# Substitutions at a Three-Helix Minibinder Interface

The target is a Tat pathway signal sequence domain protein from Ascidiaceihabitans; the sequence shown may be one domain of it. The binder is a 66-residue minibinder. All structures here are computed models, and whether a substitution strengthens, weakens or preserves binding is likewise judged by computation, not by experiment.

Target sequence: MQPMRHIFCVLTGLAALWGAAGSAGTTKGILMELNAADLVGEACRVTFVVTNQTDTPVDKAIYETVLFSEKGSVLMLTLFDFGALPTGVPRVRQFQVSDTSCSRIGMVLINGANTCTVAGDQNEICGSGLGTSSRIDIELKG

Starting binder sequence: QEEEEFPASFNLQMRKYMSKMTKEQLEDMQKILKKQKSQPNISDRLRRMIEYMESRVKAALARKSQ

Predicted structure:
């Protein structure tokens, strides 16, 4: 069903190049960027920008995450609820991690989707092809 | 409730990270998970995720014993 999408990407690449020689930004998945981490009191508020680059709107996306220290020990497990992810619309979501300061967090691992609802049913789209990046010193993997 | 929570990809990702951990790191993780599970306002969803991860840590520790 989806092989025809590759033809569209090739045909339209002529007029508007997707960045320079790097083609990683043309993937058809959900892109999750760790955008900021701010100390709020004794907690760390993490900010994500999530863009659903697929053709499929997601009604609810909840991700299972593991926070690791800079030394590689597990700090905690948590759930990040991004809510709905409409196609093509970047969503900004913030989460307060109250048991850990920002300076202790070395990496956020997206372990998988706990919930990924598309038209009332679970779907693999939230985990399949997930792209992760970070604008800050905390790594985002998944 | 247990059946709906953990896709196969979830096991694969954490298994890779746990294979690199020392026995001491896995034991520390076990303590952290127990502490989180005991918090009074924990959601059912997070508690079930933690319980599943506890079982994975126990299996990883058993492998370190061999």
């Amino acid at each position: 069903m989806q092989p025809m999408r590759h033809i569209f990407c090739v045909l339209t690449g002529l007029a508007a190049l997707w960045g320079a020689a790097g083609s990683a930004g043309t993937t058809k998945g959900i892109l999750m960027e760790l955008n900021a981490a701010d100390l709020v009191g004794e907690a760390c508020r993490v900010t994500f920008v999530v863009t659903n680059q697929t053709d499929t709107p997601v009604d609810k996306a909840i991700y299972e995450t593991v926070l690791f220290s800079e030394k590689g020990s597990v700090l905690m497990l948590t759930l990040f609820d991004f809510g709905a992810l409409p196609t093509g619309v970047p969503r900004v979501r913030q989460f307060q991690v109250s048991d850990t300061s920002c300076s202790r967090i070395g990496m956020v691992l997206i372990n998988g989707a706990n919930t990924c609802t598309v038209a009332g049913d679970q779907n693999e789209i939230c985990g399949s092809g997930l792209g992760t990046s970070s604008r800050i010193d905390i790594e985002l993997k998944g | 409730q247990e059946e709906e929570e953990f896709p196969a990809s979830f096991n694969l990702q954490m298994r890779k990270y746990m294979s690199k951990m020392t026995k001491e790191q896995l034991e520390d993780m076990q303590k952290i998970l127990k502490k989180q599970k005991s918090q009074p306002n924990i959601s059912d969803r997070l508690r079930r995720m933690i319980e599943y991860m506890e079982s994975r840590v126990k299996a990883a520790l058993a492998r370190k014993s061999q």

## The site and the starting interface

The target presents a largely greasy surface built from strands, with Val66, Phe68, Leu75, Leu77, Leu79, Met107 and Leu109 prominent. Polar and charged residues interrupt it: Glu64, Asn111, Asn114 and Lys141. A loop running from Lys71 to Val74 borders the site.

In the starting model, the binder covers this surface with three helices and the loops beside them. From helix 1, Met14 contacts target Val66, Phe68 and Asn111, while Tyr17 contacts Phe68, Met107 and Leu109. Helix 2 places Ile32 on Leu75 and Leu33 on Leu77, and the side chain of Gln36 hydrogen-bonds to the backbone of Leu77. Helix 3 contributes Arg45, Leu46, Met49 and Met53, which cover a stretch from Glu64 to Asn114. Each variant below is compared with the incumbent, the best design at that point.

## Arg45Ser

Our calculations indicate that Arg45Ser is neutral toward complex formation with the target. Arg45, on helix 3, lies against target Leu79 and Asn114 and hydrogen-bonds to Asn114 and Thr115. Ser45 only grazes Leu79 and Asn114, but Met14 gains Leu109 and Leu46 gains Leu77. These new greasy contacts may offset the lost hydrogen bonds. The starting design remains the incumbent.

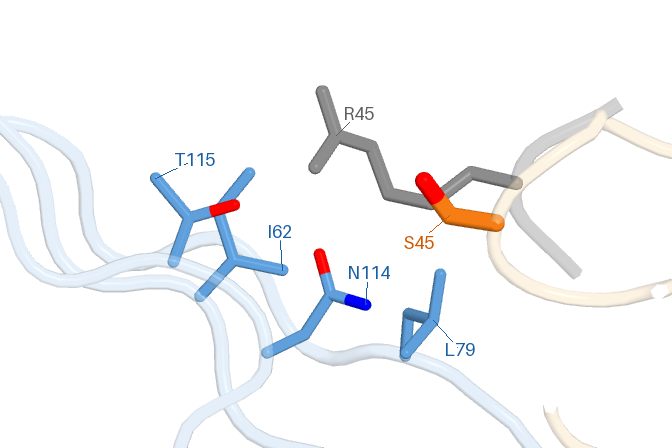
Close-up of Arg45Ser, with the old side chain in gray, the new one in orange and target residues Ile62, Leu79, Asn114 and Thr115 in blue. These views use one predicted model apiece and draw its polar contacts as dashes; the discussion ignores those that don't recur across predictions.

## Met14Phe

Within the binder, the Met14Phe change is predicted to decrease its affinity for the target greatly. Met14, on helix 1, reaches target Val66, Phe68 and Asn111; Phe14 keeps no lasting contact with the target. Both side chains are greasy, so the likelier problem is shape: a rigid ring may not fit where a flexible chain does. The incumbent stays.

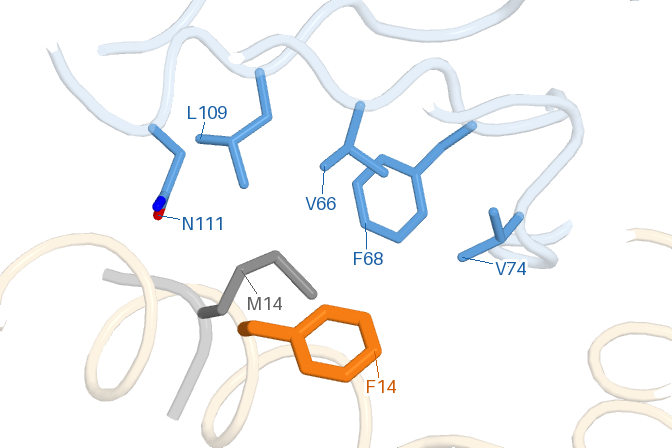
Close-up of Met14Phe with target residues Val66, Phe68, Val74, Leu109 and Asn111.

## Gln36Tyr

It is through Gln36Tyr that the binder is modified, and its predicted affinity for the target falls steeply. Gln36, on helix 2, rests on target Met76 while its side chain hydrogen-bonds to the backbone of Leu77. With Tyr36, the model no longer settles on a reliable placement. Tyrosine lacks the amide and is bulkier, which may cost the design this anchor. The incumbent is unchanged.

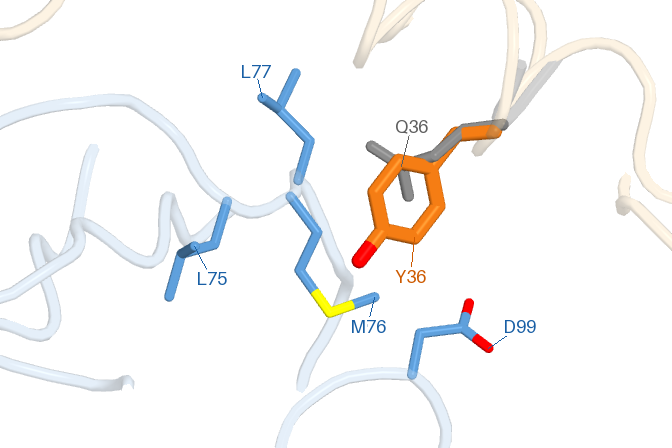
Close-up of Gln36Tyr, the variant laid onto the earlier pose, with target residues Leu75, Met76, Leu77 and Asp99.

## Tyr17Met

Our calculations indicate that Tyr17Met strongly disfavors complex formation with the target. Tyr17, on helix 1, covers target Phe68, Met107 and Leu109, and no trustworthy pose emerges once methionine replaces it. Methionine is greasy enough for these neighbors but has no polar end, which may matter with charged Lys141 nearby. The incumbent stays.

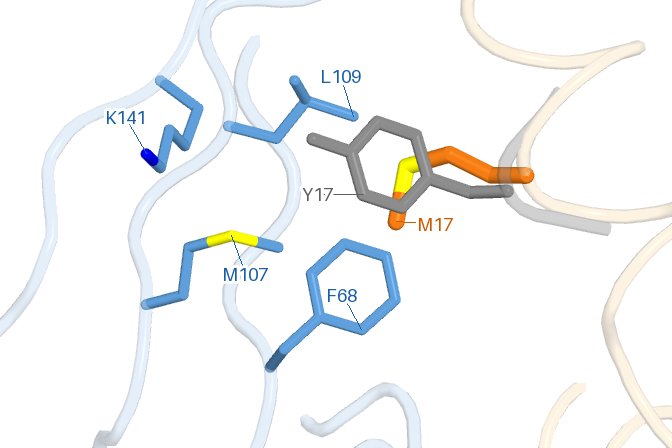
Close-up of Tyr17Met, the variant laid onto the earlier pose, with target residues Phe68, Met107, Leu109 and Lys141.

## Arg45Ala

Within the binder, the Arg45Ala change is predicted to increase its affinity for the target. Ala45, like Ser45, merely skims Leu79 and Asn114, and arginine's hydrogen bonds to Asn114 and Thr115 disappear. Elsewhere Met14 gains Leu109, while Gln36 and Leu46 both gain Leu77. Unlike serine, alanine leaves no polar group beside Leu79, which may explain its edge. This variant is carried forward as the incumbent.

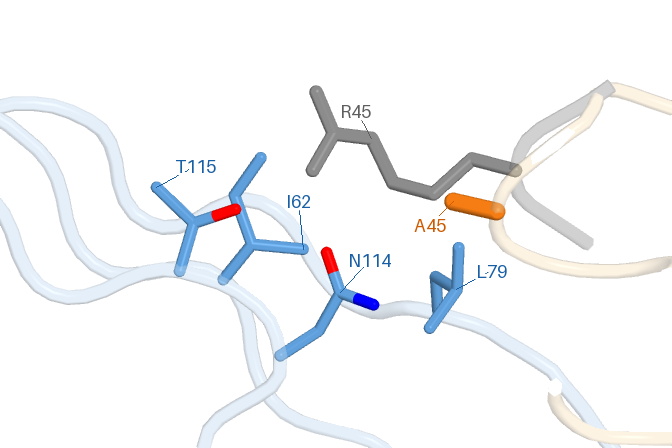
Close-up of Arg45Ala with target residues Ile62, Leu79, Asn114 and Thr115.

## Phe6Tyr, Leu46Trp and Ile50Val

It is through Phe6Tyr, Leu46Trp and Ile50Val together that the binder is modified, and its predicted affinity for the target falls steeply. In the incumbent, Phe6 sits in the N-terminal loop without a lasting target contact. On helix 3, Leu46 covers target Leu77, Thr78 and Leu79, and Ile50 meets Leu77. The triple variant yields no dependable pose. Tryptophan may be too large for the space leucine fills, but the substitutions cannot be separated here. The incumbent stays.

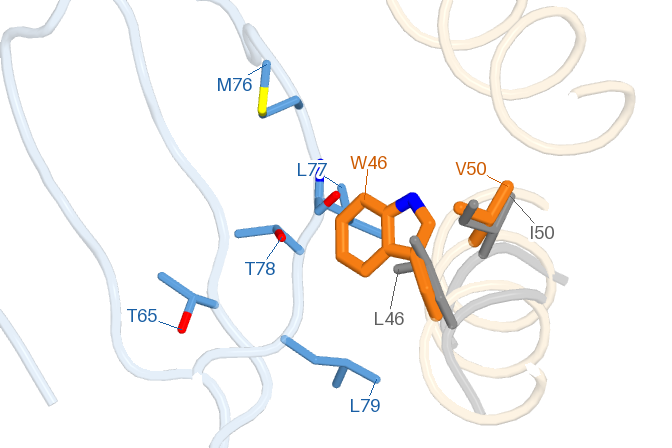
Close-up of Leu46Trp and Ile50Val, the variant laid onto the earlier pose, with target residues Thr65, Met76, Leu77, Thr78 and Leu79.

## Phe6Tyr

Our calculations indicate that Phe6Tyr alone is neutral toward complex formation with the target. Tyr6 comes only marginally near target Glu64, and Ile50 loses its contact with Leu77. A loop residue with so little hold on the target probably has little to lose. The result also suggests that Phe6Tyr by itself does not account for the triple variant's predicted failure. The incumbent is retained.

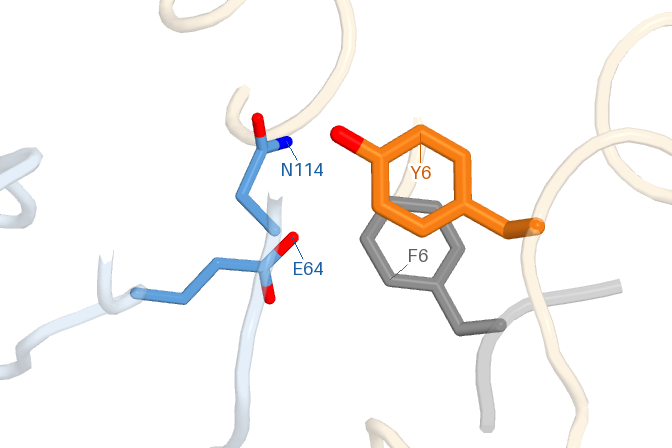
Close-up of Phe6Tyr, the old binder laid onto the new pose, with target residues Glu64 and Asn114.

## Met49Asn

Within the binder, the Met49Asn change is predicted to decrease its affinity for the target greatly. Met49, on helix 3, lies over target Glu64, Thr65 and Leu77. With Asn49, the calculation finds no convincing arrangement of the complex. Asparagine is shorter and polar, so it probably covers Leu77 poorly. The incumbent stays.

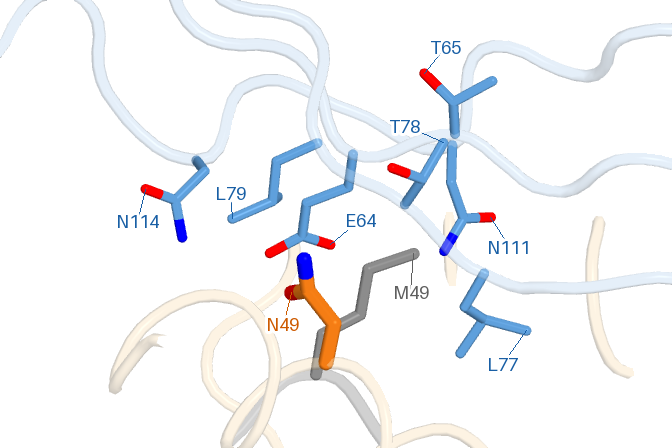
Close-up of Met49Asn, the variant laid onto the earlier pose, with target residues Glu64, Thr65, Leu77, Thr78, Leu79, Asn111 and Asn114.

## Met21Leu

It is through Met21Leu that the binder is modified, and its predicted affinity for the target falls steeply. Met21, in the loop after helix 1, has only slight contact with target Phe68, Gly72 and Val74, yet the leucine variant gives no reliable pose. Both residues are greasy and similar in size, and such light contacts do not explain so large an effect. The incumbent is unchanged.

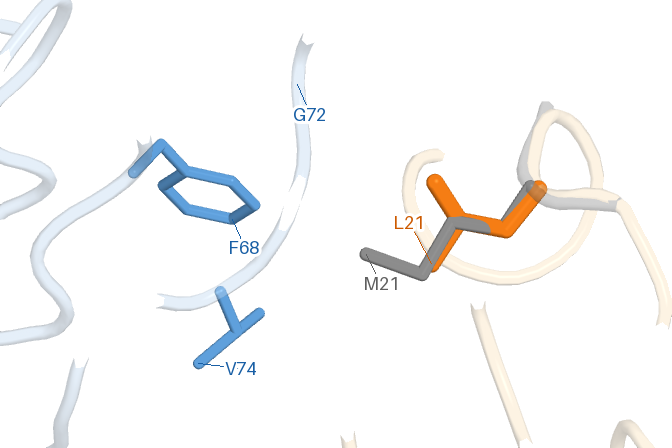
Close-up of Met21Leu, the variant laid onto the earlier pose, with target residues Phe68, Gly72 and Val74.

## Met49Phe

Our calculations indicate that Met49Phe favors complex formation with the target. Phe49 keeps Met49's contacts with target Glu64, Thr65 and Leu77 and adds Asn111. The larger, greasy ring probably covers more of this surface. This variant becomes the incumbent, now carrying both Ala45 and Phe49.

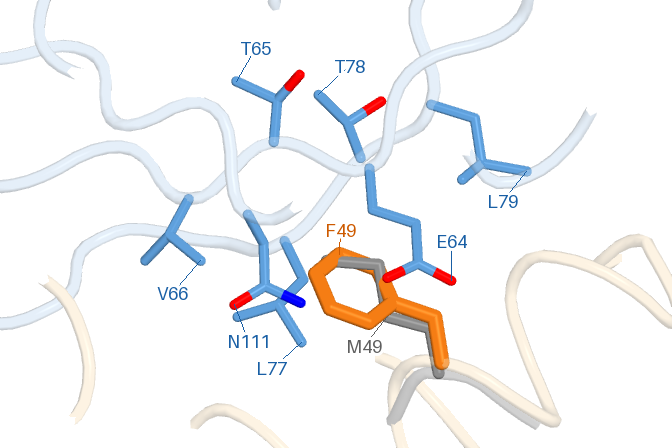
Close-up of Met49Phe with target residues Glu64, Thr65, Val66, Leu77, Thr78, Leu79 and Asn111.

## Phe10Gln

Within the binder, the Phe10Gln change is predicted not to alter its affinity for the target. Phe10, in the loop before helix 1, hardly meets target Asn111. Gln10 hydrogen-bonds to Glu64 and touches Asn111 and Gly112. Met21 also gains Val74, and Gln25 gains hydrogen bonds to Ser73 and the backbone of Lys71, whereas Gln36 loses its packing against Leu77. More contacts bring no predicted benefit, perhaps because polar groups must shed water to form them. The incumbent stays.

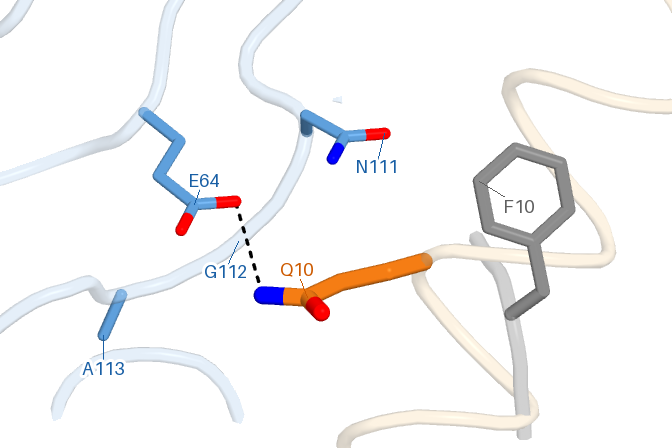
Close-up of Phe10Gln with target residues Glu64, Asn111, Gly112 and Ala113.

## Phe49His

It is through Phe49His that the binder is modified, and its predicted affinity for the target falls steeply. His49 still touches target Glu64 and Leu77, adds Leu79, and hydrogen-bonds to Glu64 and to the backbone of Thr65. It loses the contact with Asn111, and Gln13 loses Leu109. Meanwhile Met14 gains Asn111, and the backbones of Asn11 and target Asn111 hydrogen-bond. Histidine's polar ring may suit the greasy surroundings less well, though the contacts alone do not account for so large a drop. The incumbent remains.

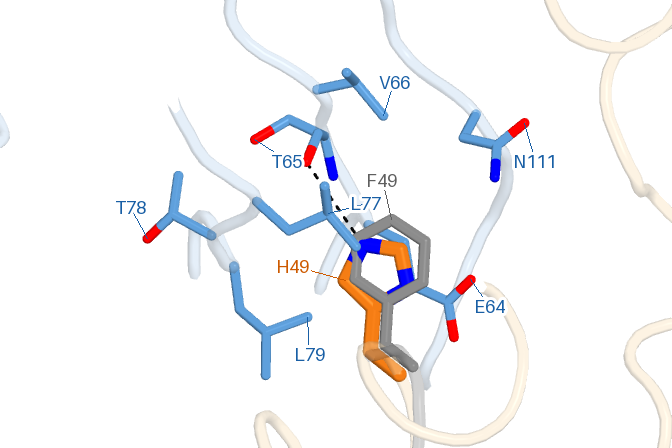
Close-up of Phe49His with target residues Glu64, Thr65, Val66, Leu77, Thr78, Leu79 and Asn111.

## Gln13Glu, Tyr17Glu and Ile32Leu

Our calculations indicate that Gln13Glu, Tyr17Glu and Ile32Leu together favor complex formation with the target. On helix 1, Glu17 keeps target Phe68 and Met107, gives up Leu109 and forms a salt bridge with Lys141; Glu13 lightly touches Leu109, Lys141 and Gly142. On helix 2, Leu32 rests more firmly on Val74 and Leu75 than Ile32 did. Met21 gains Val74, Gln25 gains hydrogen bonds to Ser73 and the backbone of Lys71, and Gln36 loses its packing on Leu77. Opposite charges near Lys141 offer a plausible reason, but no single substitution can be credited. The triple variant becomes the incumbent.

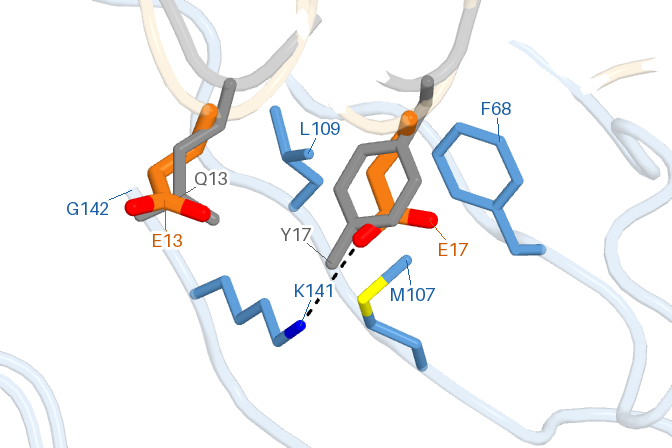
Close-up of Tyr17Glu and Gln13Glu with target residues Phe68, Met107, Leu109, Lys141 and Gly142.

## Asn11Leu, Leu46Asn and Phe49Val

Within the binder, the combined Asn11Leu, Leu46Asn and Phe49Val change is predicted to decrease its affinity for the target greatly. In the incumbent, loop residue Asn11 meets target Asn111, Leu46 covers Leu77, Thr78 and Leu79, and Phe49 spans Glu64, Thr65, Leu77 and Asn111. The variant has no dependable pose. Less greasy cover from helix 3 is a likely contributor, but the three effects cannot be told apart. The incumbent stays.

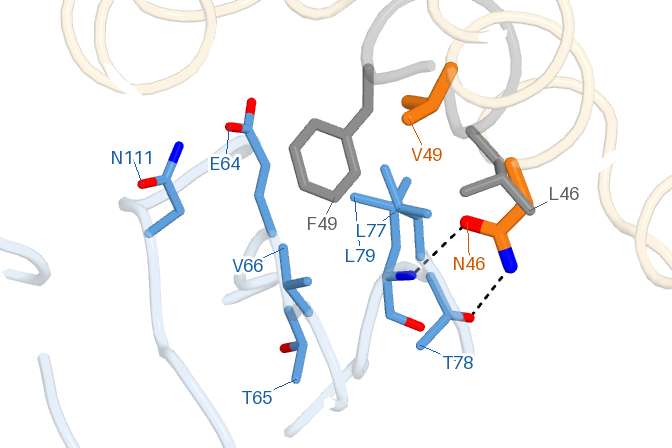
Close-up of Phe49Val and Leu46Asn with target residues Glu64, Thr65, Val66, Leu77, Thr78, Leu79 and Asn111.

## Tyr52Gly

It is through Tyr52Gly that the binder is modified, and its predicted affinity for the target holds steady. Position 52, on helix 3, makes no lasting target contact with either residue, which probably explains the indifference. The incumbent is retained.

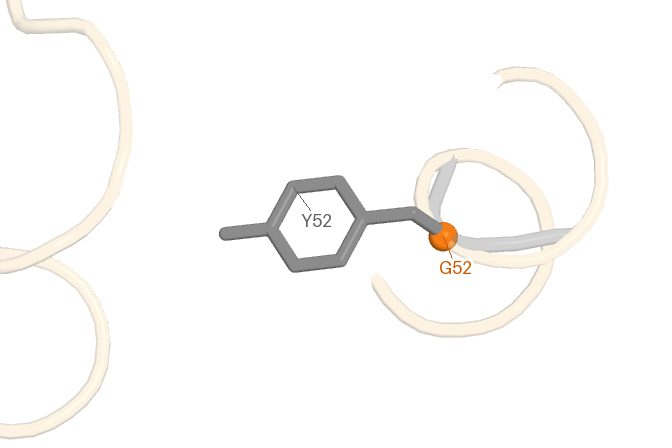
Close-up of Tyr52Gly, with no target residue close enough to be drawn.

## Ser43Asn

Our calculations indicate that Ser43Asn is neutral toward complex formation with the target. Ser43, in the loop before helix 3, only brushes target Leu79, and Asn43 does the same. Exchanging one small polar residue for another probably changes little at this margin. The incumbent stays.

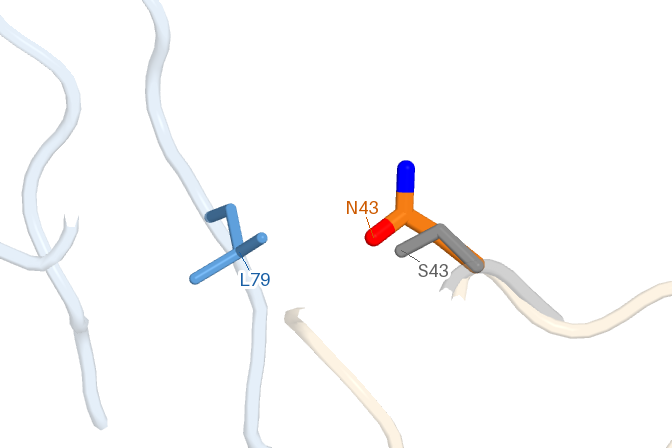
Close-up of Ser43Asn with target residue Leu79.

## Leu46Met

Within the binder, the Leu46Met change is predicted not to alter its affinity for the target. Met46 keeps all of Leu46's contacts, with target Leu77, Thr78 and Leu79. Gln36 gains Leu77 while Ile50 loses it. Both side chains are greasy and of similar size, so the exchange is probably easy to absorb. The incumbent remains.

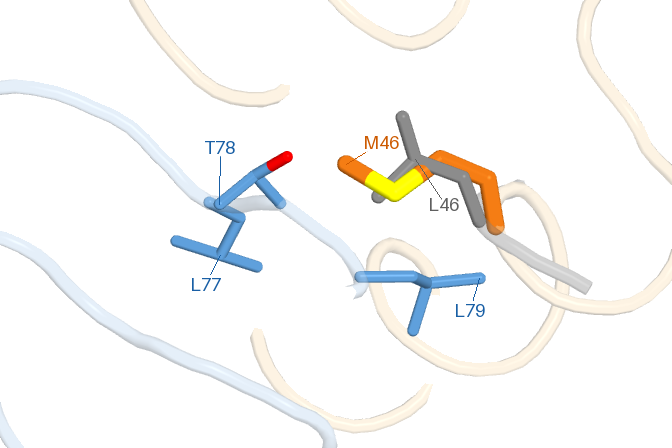
Close-up of Leu46Met with target residues Leu77, Thr78 and Leu79.

## The final design

The best design overall is the variant that introduced Gln13Glu, Tyr17Glu and Ile32Leu, on top of Arg45Ala and Met49Phe. It is predicted to bind far better than the starting design, and its modelled interface is confident.

Final binder sequence: QEEEEFPASFNLEMRKEMSKMTKEQLEDMQKLLKKQKSQPNISDALRRFIEYMESRVKAALARKSQ

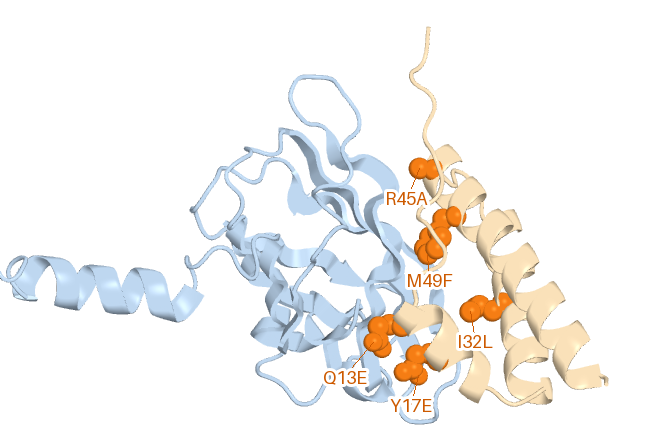
The whole final complex, with the target in pale blue, the binder in pale orange and the side chains that differ from the start as orange spheres.

## What this target wants from a binder

The predictions favor a greasy core facing the target's strands. Position 49 carries much of it: phenylalanine is preferred to methionine, while asparagine and histidine are strongly disfavored. At position 46, leucine and methionine serve equally well over Leu77, Thr78 and Leu79; tryptophan and asparagine appear only in failed combinations, so doubt remains about each. Methionine is favored over phenylalanine at position 14 and over leucine at position 21, though the reason at 21 is unclear.

Polar groups are best placed selectively. Gln36, with its side-chain hydrogen bond to the backbone of Leu77, is worth keeping in preference to tyrosine. Near Lys141, acidic residues at positions 13 and 17 look promising, but they were tested only together and alongside Leu32. Methionine at 17 is to be avoided.

At position 45, beside Leu79, small and nonpolar alanine is preferred to arginine or serine, despite arginine's hydrogen bonds. Positions 6, 10, 43 and 52 tolerate the single changes tried, so they offer freedom more than gain. The broader lesson is that adding contacts does not ensure better predicted binding: Gln10 and His49 both gain hydrogen bonds without any predicted improvement.